# Reworking an Antibody Fv Against the Sporulation Protein YabP

## The starting design and how it sits

The target was YabP, a sporulation protein from the bacterium Fumia xinanensis; the sequence used may be one domain of it. The binder was an antibody Fv, a heavy variable domain paired with a light one. Every structure and every binding outcome described here was computed, not measured in a laboratory, so whether any of these designs really binds is unknown.

Target sequence: MQEVKSLKLPHNIIMEDRKRLSVSGVQDVDCFDETLVILFTNMGKLTVRGNNLHVNSFNVDDGDFSMEGEIDTLEYSSEEKARGTSFLSKLFK

Starting design: VH: EVQLVESGGGLVQPGGSLRLSCAASGFLFKFYSMSWVRQAPGKGPEWVANINHDGSSTHYVDSVKGRFTISRDNAKNSLYLQMNSLRAEDTAVYYCARAARGGRARPYWGQGTLVTVSS VL: DIQMTQSPSSLSASVGDRVTVTCRASEFIDDDLNWYQQKPGKAPKVLIYAASNLQSGVPSRFSGSGSGTDFTLTISSLQPEDFATYYCQQTYGNPYTFGQGTKLEIK

This is the structural model for those sequences.
């Protein structure tokens, strides 16, 4: 059985009715509670805020992610500054 | 905060068996691949085994094939290593690790559990 | 198997020095390389993942660079707590092999 490193997957976001979110290119996930999900993507950190948020699926091997809930905001962080300003990023909780 | 806590190590005679456990918390365990890594005294680390998120795919270093079995229980957020037919060369600290395979998921390691295989 | 070759195998340096450790893969591994720091009696600590990303809680004096087959770990101003053994690991393909280590000692 041969394992070959695949090329980095494209990053896409599909949101339906502000209730369902599908994201590709997801590398890692932090889920703090039902109001905050943070996605680490190949295009940067994506913060999802809302209510009754829950992760439906995440395949770390292919980077496909889905979640449901009442979605209020989607926000990308500045790449370089966000990595070096952990205290500021925590304030968005 | 991601935490991985290993247990089940100890002293065992050659040919014996041990079962290692790893309790995971602080992340969505059921969506991540997991690994066991070992480090013999005075040596560098050696990857031992890997299991994908639902347990459908496992891989082992050649020296342990047929003797060790990696498994997981996603309902209990737990990873296991069943070690049979132990040999002196299996003496090592065994670490539980969240694998970074296929992506840029942040790696995390536990503090390890010591397995000593000695007469 | 992908072989990981670290150099140097050991290195003496003084506090405040800039230190560079290298890691070479026997075949293309893209940027799928981690760096670890290990002190005697302790578990390895993740420093860098995916060649250049700093793990949470790691001081900014550590940095990683490289892609393909040639990688470097740099400590910009060595501190007393940085004397340890450093390992690289490729995560591109099973088995996820480690380098042989670089021991960093106080001069």
């Amino acid at each position: 059985m041969q394992e070959v490193k695949s090329l980095k997957l494209p990053h896409n976001i599909i949101m339906e009715d502000r209730k369902r979110l599908s994201v590709s290119g997801v590398q890692d996930v932090d889920c703090f509670d039902e109001t905050l999900v943070i996605l680490f993507t190949n295009m940067g950190k994506l913060t999802v805020r809302g209510n009754n948020l829950h992760v439906n699926s995440f395949n770390v091997d292919d980077g496909d992610f889905s979640m449901e809930g009442e979605i209020d905001t989607l926000e990308y962080s500045s790449e370089e500054k966000a990595r070096g300003t952990s205290f500021l990023s925590k304030l968005f909780k | 905060e991601v935490q991985l806590v290993e247990s089940g190590g100890g002293l065992v005679q050659p040919g014996g068996s041990l079962r290692l456990s790893c309790a995971a918390s602080g992340f969505l365990f059921k969506f991540y691949s997991m690994s066991w890594v070992r480090q013999a005294p005075g040596k560098g680390p050696e990857w031992v085994a890997n299991i994908n998120h639902d347990g459908s795919s496992t891989h082992y270093v050649d020296s342990v094939k047929g003797r060790f079995t990696i498994s997981r229980d996603n309902a209990k957020n737990s990873l296991y290593l069943q070690m049979n037919s132990l040999r002196a060369e299996d003496t090592a600290v065994y670490y539980c690790a969240r694998a970074a395979r296929g992506g840029r998921a942040r790696p995390y390691w536990g503090q390890g559990t010591l397995v000593t295989v000695s007469s | 198997d992908i072989q990981m070759t670290q150099s140097p195998s050991s290195l003496s340096a003084s506090v405040g020095d800039r230190v560079t450790v290298t890691c070479r893969a026997s075949e293309f591994i893209d940027d799928d390389l981690n760096w670890y720091q290990q002190k005697p009696g302790k578990a390895p600590k993740v420093l860098i993942y995916a060649a250049s990303n700093l793990q949470s809680g790691v001081p900014s004096r550590f940095s990683g660079s490289g892609s393909g087959t040639d990688f470097t770990l740099t400590i910009s101003s060595l501190q007393p707590e940085d004397f340890a053994t450093y390992y690289c690991q490729q995560t591109y393909g099973n088995p996820y092999t480690f380098g042989q280590g670089t021991k960093l000692e106080i001069k």

Binder residues carry the prefix H: or L: for the heavy or light chain, and target residues are called target residues. Numbering runs sequentially along each chain, so it will not match standard antibody schemes.

In the starting model, the heavy chain did most of the work. From CDR-H1, H:Leu28 rested against target Val55, and H:Phe31 lay over a strand segment from target Val55 to Phe58. H:Tyr32 hydrogen-bonded through its side chain to target Asp28 and to the backbone of target Val29, while also covering target Phe58 and Val60.

CDR-H3 was rich in arginine and faced an acidic patch. H:Arg98 formed a salt bridge with target Asp28, H:Arg101 with target Glu3, and H:Arg106 with target Asp28 and Asp30. H:Arg106 also lay against target Phe40, and its backbone hydrogen-bonded to target Asp28. H:Ala105 made a backbone-to-backbone hydrogen bond with target Gln27 and touched target Asp28. H:Arg104 sat against target Gln27, although its positive charge was close to that of target Lys8.

The light chain met the target's lysines at the edge: L:Asp31 paired with target Lys8, L:Asp32 paired with target Lys5, and L:Tyr92 leaned on target Lys5.

Each variant below was built from the best design found up to that point, called the running best, and compared with it.

## H:G103W with L:D31Y

From what the model says, combining the H:G103W and L:D31Y swaps likely diminished binding. The starting design remained the running best. H:Gly103, in CDR-H3, had made no lasting contact with the target, whereas L:Asp31, in CDR-L1, had held a salt bridge to target Lys8. The model could not place the variant reliably, so the new contacts are unknown. One plausible reason is that tyrosine has no negative charge to pair with that lysine, but the bulky H:Trp103 arrived at the same time and may share the blame.

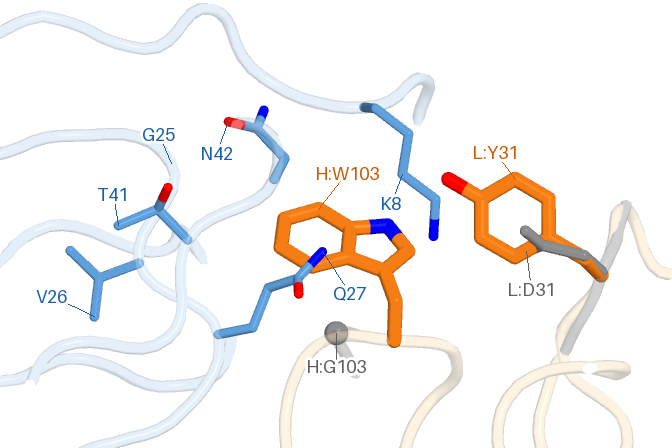
The H:G103W and L:D31Y swaps laid onto the earlier design's pose, with old side chains in gray, new ones in orange and target residues, including Lys8 and Gln27, in blue. Only one of the repeated predictions is pictured each time, with dashes for its possible hydrogen bonds; some don't hold up in repeat predictions, and the text doesn't count them.

## H:A105N with L:S52E and L:Y96N

The three-part swap of H:A105N, L:S52E and L:Y96N in the binder was predicted to weaken binding to the target, and it was set aside. Of the three original residues, only H:Ala105 had touched the target, through its backbone bond to target Gln27 and its contact with target Asp28. Neither L:Ser52 in CDR-L2 nor L:Tyr96 in CDR-L3 had a lasting contact to lose. No dependable pose emerged. The larger asparagine may have fitted poorly in alanine's place, but the light-chain swaps cannot be ruled out as the cause.

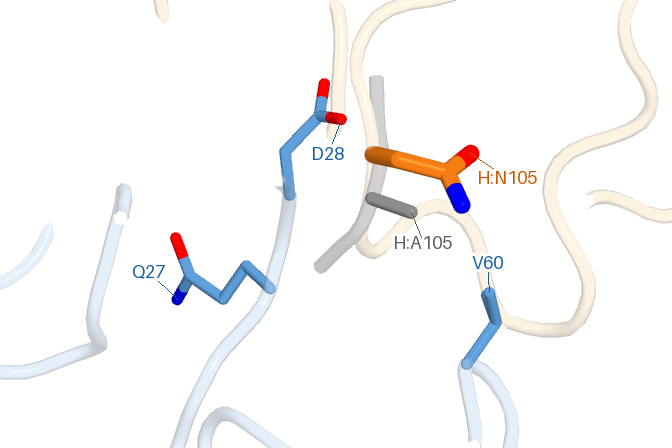
The H:A105N swap, shown with target residues Gln27, Asp28 and Val60.

## H:A105V with L:D30S and L:N94G

What the H:A105V, L:D30S and L:N94G variant did to binding, relative to the running best, was reduce it, according to the prediction. The starting design stayed in place. H:Ala105 was again the residue with real contacts, to target Gln27 and Asp28. L:Asp30 had only grazed target Lys5 and Lys8, and L:Asn94 had not engaged the target. The model again gave no pose firm enough to read. Valine, like asparagine, is larger than alanine, so crowding is a reasonable suspicion, though this combination does not isolate it.

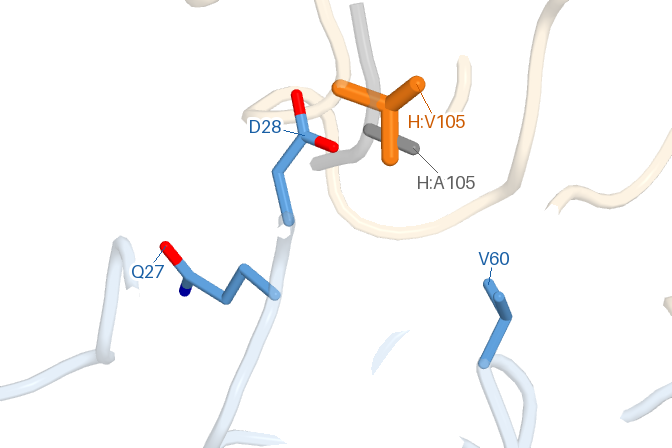
The H:A105V swap, shown with target residues Gln27, Asp28 and Val60.

## H:R104Y with L:D32E

From what the model says, pairing H:R104Y with L:D32E likely diminished binding by a wide margin, and the variant was not kept. H:Arg104 had rested on target Gln27 with its charge uncomfortably near target Lys8, so removing that charge might have looked harmless. L:Asp32 had paired with target Lys5, and glutamate keeps the negative charge on a longer side chain. With no trustworthy pose for the variant, the contacts do not show which swap did the damage, or how.

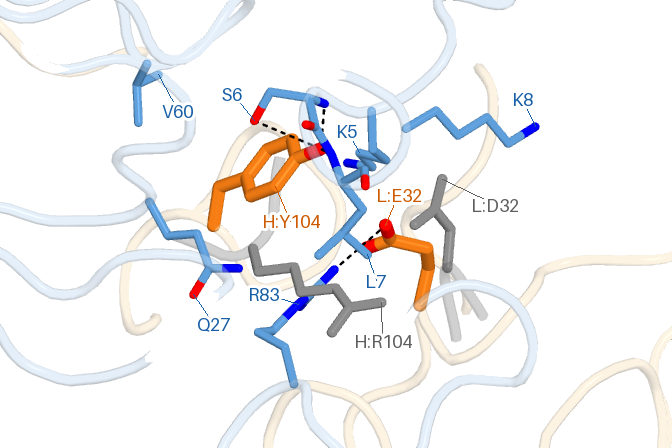
The H:R104Y and L:D32E swaps, shown with target residues including Lys5, Lys8 and Gln27.

## H:S33P

The single CDR-H1 swap H:S33P in the binder was predicted to strengthen binding to the target, and by a large amount. It became the new running best. H:Ser33 had only brushed target Val60 and Asp61. H:Pro33 settled against target Val60, and the whole binder shifted somewhat in its pose. A nonpolar proline plausibly suits a valine neighbor better than a polar serine does. Because this swap was made alone, the predicted gain belongs to it, although the shift in pose may have contributed as well as the new contact.

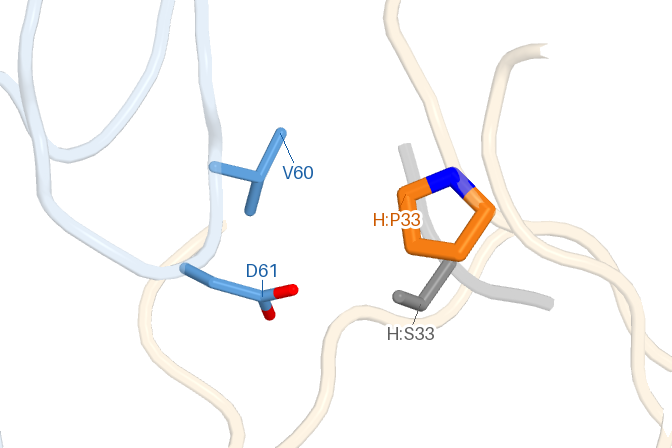
The H:S33P swap, shown with target residues Val60 and Asp61.

## H:Y32H

What the H:Y32H variant did to binding, relative to the running best, was reduce it severely in the prediction. The H:Pro33 design was retained. H:Tyr32 had combined two roles: its side chain hydrogen-bonded to target Asp28 and the backbone of target Val29, and it covered target Phe58 and Val60. The histidine variant had no reliable pose. Histidine is also aromatic and polar, but it is smaller and lacks tyrosine's hydroxyl, so it probably could not fill both roles.

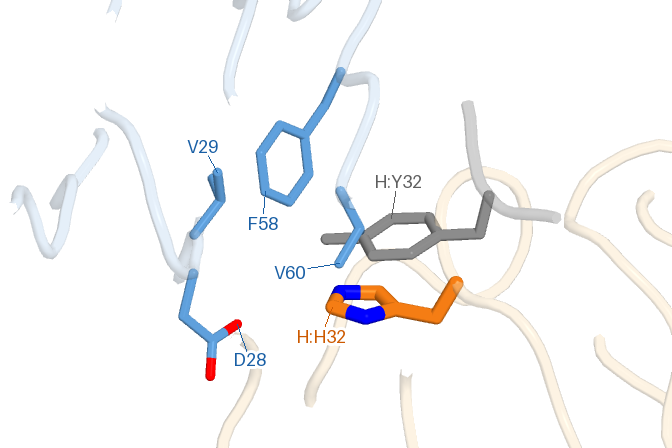
The H:Y32H swap, shown with target residues Asp28, Val29, Phe58 and Val60.

## H:G102N with L:S52Q

From what the model says, the H:G102N and L:S52Q swaps together likely diminished binding, again by a wide margin. The running best did not change. Neither original residue had a lasting contact. In the new model, H:Asn102 just reached target Lys8, L:Gln52 stayed clear of the target, and the pose moved. So slight a local change does not explain so large a predicted loss. The shift in pose may matter more, but its cause cannot be assigned to either swap.

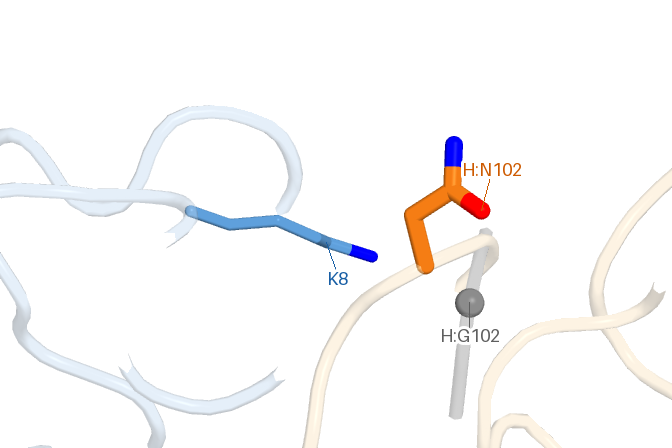
The H:G102N swap, shown with target residue Lys8.

## H:Y32N with L:D32N

The paired H:Y32N and L:D32N swap in the binder was predicted to weaken binding to the target greatly, and it was dropped. H:Tyr32 still held its hydrogen bonds to target Asp28 and the Val29 backbone and its cover over target Phe58 and Val60. L:Asp32, by contrast, no longer had a lasting contact in the running best. No dependable pose was obtained. Asparagine is polar but small and not aromatic, so it probably could not replace tyrosine's broad surface; the light-chain swap leaves some doubt.

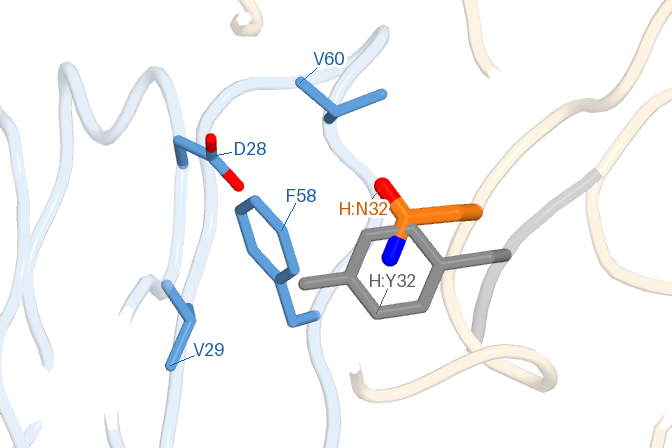
The H:Y32N swap, shown with target residues Asp28, Val29, Phe58 and Val60.

## H:H53K with L:S52D

What the H:H53K and L:S52D variant did to binding, relative to the running best, was improve it, as predicted, and it became the new running best. H:His53, in CDR-H2, had not engaged the target. H:Lys53 formed a side-chain hydrogen bond to the backbone of target Phe58. L:Asp52 made no target contact, just like the serine before it. The pose shifted, and a salt bridge between H:Arg101 and target Asp61 was lost. Lysine's long, polar side chain may account for the gain, but the two swaps were not tested apart.

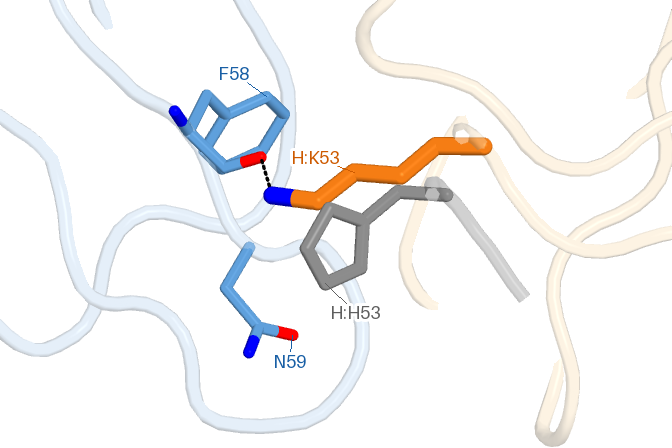
The H:H53K swap, shown with target residues Phe58 and Asn59.

## H:A99L with H:G102R and L:N94D

From what the model says, the combined H:A99L, H:G102R and L:N94D swaps likely enhanced binding, and this variant was carried forward as the running best. The contacts offer no ready explanation. None of the three new residues held the target, and H:Gly102 had only skimmed target Lys5 beforehand. Elsewhere, H:Arg101 lost its contact and salt bridge with target Glu3, and L:Asp32 lost its salt bridge with target Lys5. The predicted improvement therefore came despite fewer visible charge pairs, and none of the three swaps can be credited individually.

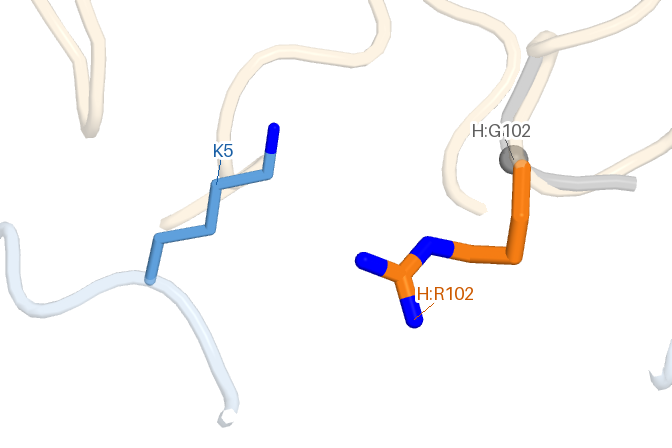
The H:G102R swap, shown with target residue Lys5.

## H:F31L

The CDR-H1 swap H:F31L in the binder was predicted to weaken binding to the target by a large margin, so the running best stood. H:Phe31 had covered target Val55, Asn56, Ser57 and Phe58. H:Leu31 made only glancing contact with target Val55, Phe58 and Val60, and the pose moved. Leucine is also hydrophobic, but it is smaller and lacks an aromatic ring, so it probably covered this strand less well. With one swap made, the predicted loss traces to this position.

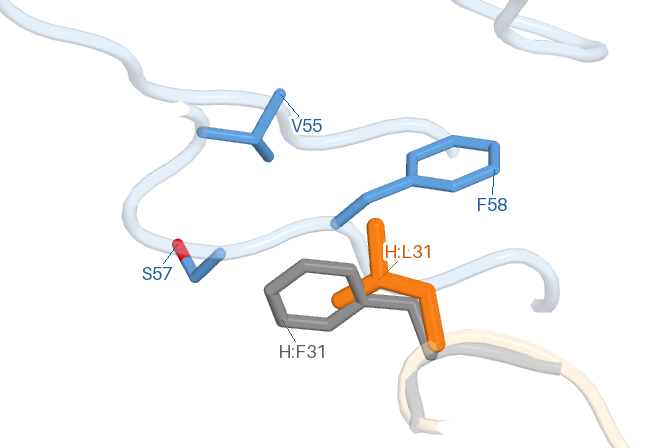
The H:F31L swap, with the old binder laid onto the new pose, shown with target residues Val55, Ser57 and Phe58.

## H:L28Q with L:F28Y

What the H:L28Q and L:F28Y variant did to binding, relative to the running best, was reduce it heavily in the prediction. It was not kept. H:Leu28 had rested against target Cys31 and Val55, while L:Phe28 in CDR-L1 had lain against target Glu3. The variant had no pose worth interpreting. A polar glutamine is a poor match for the nonpolar side of target Val55, which may explain part of the loss, but the light-chain swap was not separated from it.

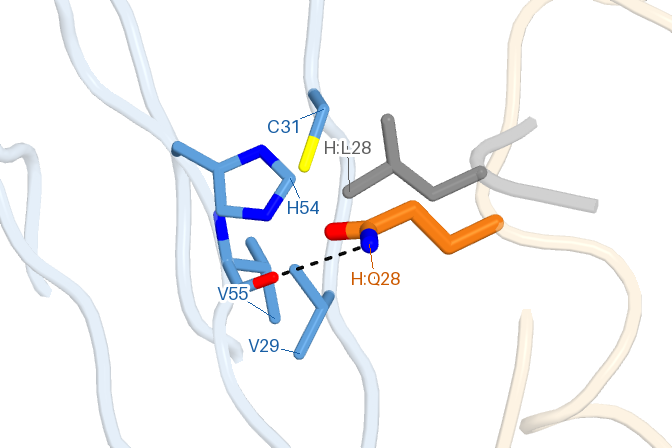
The H:L28Q swap, shown with target residues including Cys31 and Val55.

## H:L28M with H:A100D and H:A105G

From what the model says, the H:L28M, H:A100D and H:A105G swaps together likely diminished binding by a large amount, and the running best was unchanged. H:Leu28 had contacted target Cys31 and Val55, H:Ala105 had contacted target Asp28, and H:Ala100 had merely grazed target Val60. The model could not settle on a pose. Methionine is hydrophobic like leucine, so polarity at position 28 cannot account for this result. An aspartate at H:100 or the missing methyl group at H:105 could be responsible instead, and the data do not decide.

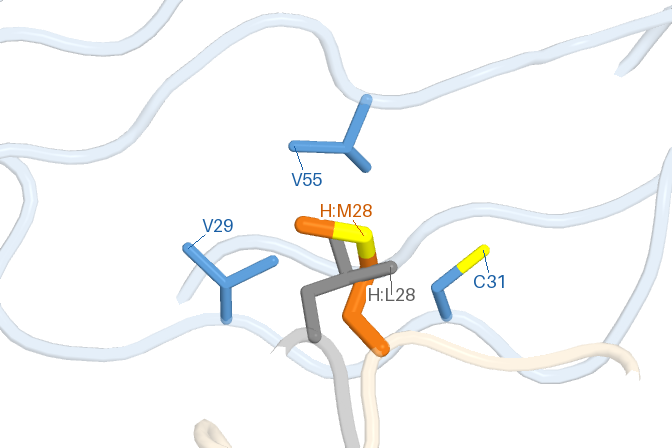
The H:L28M swap, shown with target residues Val29, Cys31 and Val55.

## H:L28Q with L:D30N

The H:L28Q swap, this time alongside L:D30N, was predicted to weaken binding to the target greatly, and it was rejected. H:Leu28 had again been resting on target Cys31 and Val55, while L:Asp30 had only a marginal contact with target Lys5. No reliable pose resulted. Glutamine at H:28 had now accompanied a large predicted loss with two different partners. That fits the idea that a polar side chain is unwelcome there, without proving it.

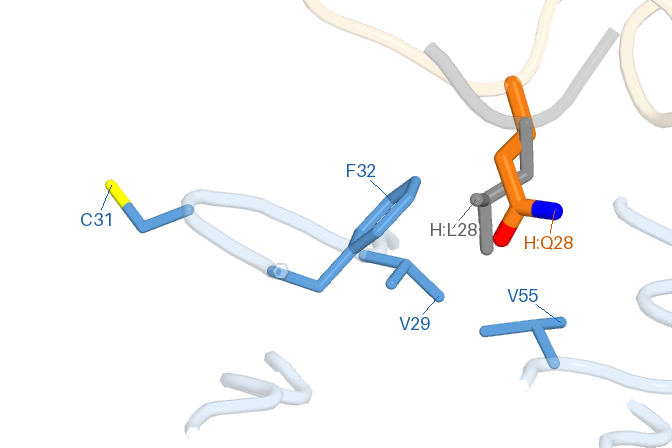
The H:L28Q swap, shown with target residues including Cys31 and Val55.

## L:F28S

What the L:F28S variant did to binding, relative to the running best, was essentially nothing, according to the prediction. The running best was kept. L:Phe28 had lain against target Glu3, and L:Ser28 made no lasting contact. Losing that contact without a predicted penalty suggests that it contributed little, perhaps because an aromatic ring gains little from a charged glutamate.

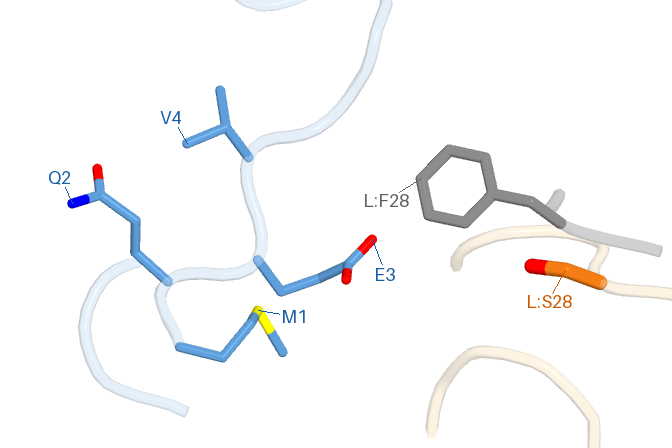
The L:F28S swap, shown with target residues Met1, Gln2, Glu3 and Val4.

## H:L28R with H:K53H and L:F28Y

From what the model says, the H:L28R, H:K53H and L:F28Y swaps likely diminished binding by a wide margin, and the running best remained. Here the new pose could be read. H:Arg28 lost leucine's contacts with target Cys31 and Val55, and L:Tyr28 lost the contact with target Glu3. H:His53 gave up the bond to the Phe58 backbone but gained hydrogen bonds and close contact with target Asn59 and Asp61. The binder shifted: H:Phe31 no longer covered target Asn56 and Ser57, and H:Tyr32 left target Phe58. The lost hydrophobic cover may have outweighed the new polar contacts, though no single swap can be blamed.

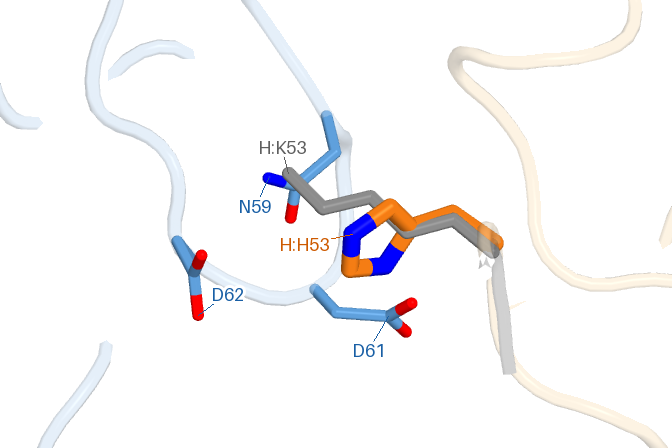
The H:K53H swap, with the old binder laid onto the new pose, shown with target residues Asn59, Asp61 and Asp62.

## H:Y32F with H:P33Y and H:R106H

The triple heavy-chain swap H:Y32F, H:P33Y and H:R106H in the binder was predicted to weaken binding to the target severely, and it went no further. It altered three contact residues at once: H:Tyr32 with its hydrogen bonds, H:Pro33 against target Val60, and H:Arg106 with its salt bridges to target Asp28 and Asp30. No pose could be trusted. Phenylalanine keeps the ring but lacks the hydroxyl, and histidine usually carries less positive charge than arginine. Either change could have hurt, and their shares cannot be separated.

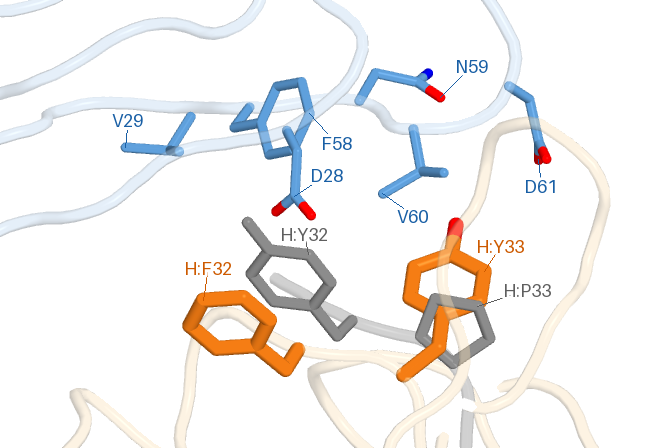
The H:Y32F and H:P33Y swaps laid onto the earlier design's pose, shown with target residues including Asp28, Val29, Phe58 and Val60.

## H:Y32L

What the H:Y32L variant did to binding, relative to the running best, was reduce it by a large margin, as predicted, leaving the running best in place. H:Tyr32 had been bonding to target Asp28 and the Val29 backbone while covering target Phe58 and Val60. The leucine variant had no dependable pose. Leucine can offer hydrophobic contact but cannot form side-chain hydrogen bonds, so it probably met only part of what this position requires.

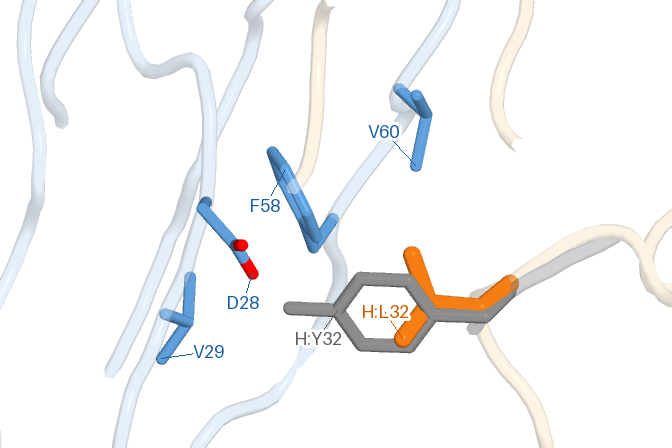
The H:Y32L swap laid onto the earlier design's pose, shown with target residues Asp28, Val29, Phe58 and Val60.

## The overall best design

The best design overall was the one reached with H:A99L, H:G102R and L:N94D, built on the earlier H:S33P, H:H53K and L:S52D swaps. It was predicted to bind far better than the starting design, and its modelled interface was a confident one.

Final design: VH: EVQLVESGGGLVQPGGSLRLSCAASGFLFKFYPMSWVRQAPGKGPEWVANINKDGSSTHYVDSVKGRFTISRDNAKNSLYLQMNSLRAEDTAVYYCARLARRGRARPYWGQGTLVTVSS VL: DIQMTQSPSSLSASVGDRVTVTCRASEFIDDDLNWYQQKPGKAPKVLIYAADNLQSGVPSRFSGSGSGTDFTLTISSLQPEDFATYYCQQTYGDPYTFGQGTKLEIK

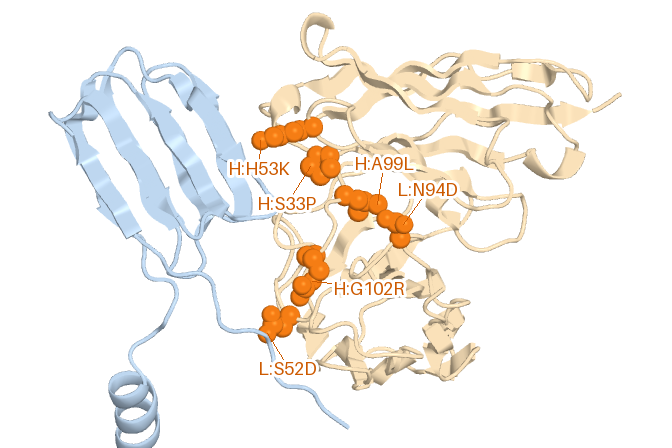
The whole final complex, with the target in pale blue, the binder in pale orange and the side chains that differ from the start shown as orange spheres.

## What this target wants from a binder

The predictions favor a binder that lays a mostly hydrophobic CDR-H1 across target Val55 to Val60 and sets arginines from CDR-H3 against the acidic patch at target Asp28 and Asp30.

H:32 had the clearest requirement. It favored tyrosine, which combines a broad aromatic surface with hydrogen bonding; histidine and leucine each failed alone in the predictions, and asparagine and phenylalanine failed in combinations. H:31 favored phenylalanine over the smaller leucine. H:33 favored proline over serine beside target Val60, while tyrosine there was tried only within a losing combination. H:28 appeared to favor leucine, since glutamine, arginine and methionine all accompanied large losses, but always with other swaps.

At H:53, a lysine reaching the target Phe58 backbone accompanied a gain, and a return to histidine accompanied a loss, neither in isolation. In CDR-H3, H:Arg106 and H:Arg98 supplied positive charge to the acidic patch; the first was changed only in a combination and the second never. H:105 seemed best left as alanine, since asparagine, valine and glycine all appeared in losing variants. H:Arg104 also looked worth keeping, with the same caution.

The light chain seemed more tolerant at L:28, where losing a contact cost nothing in the prediction. The swaps to avoid first are those that shrink or strip the aromatic side chains at H:31 and H:32. A final caution concerns residues without target contacts: some accompanied gains and others losses, so a contact list alone did not predict every outcome.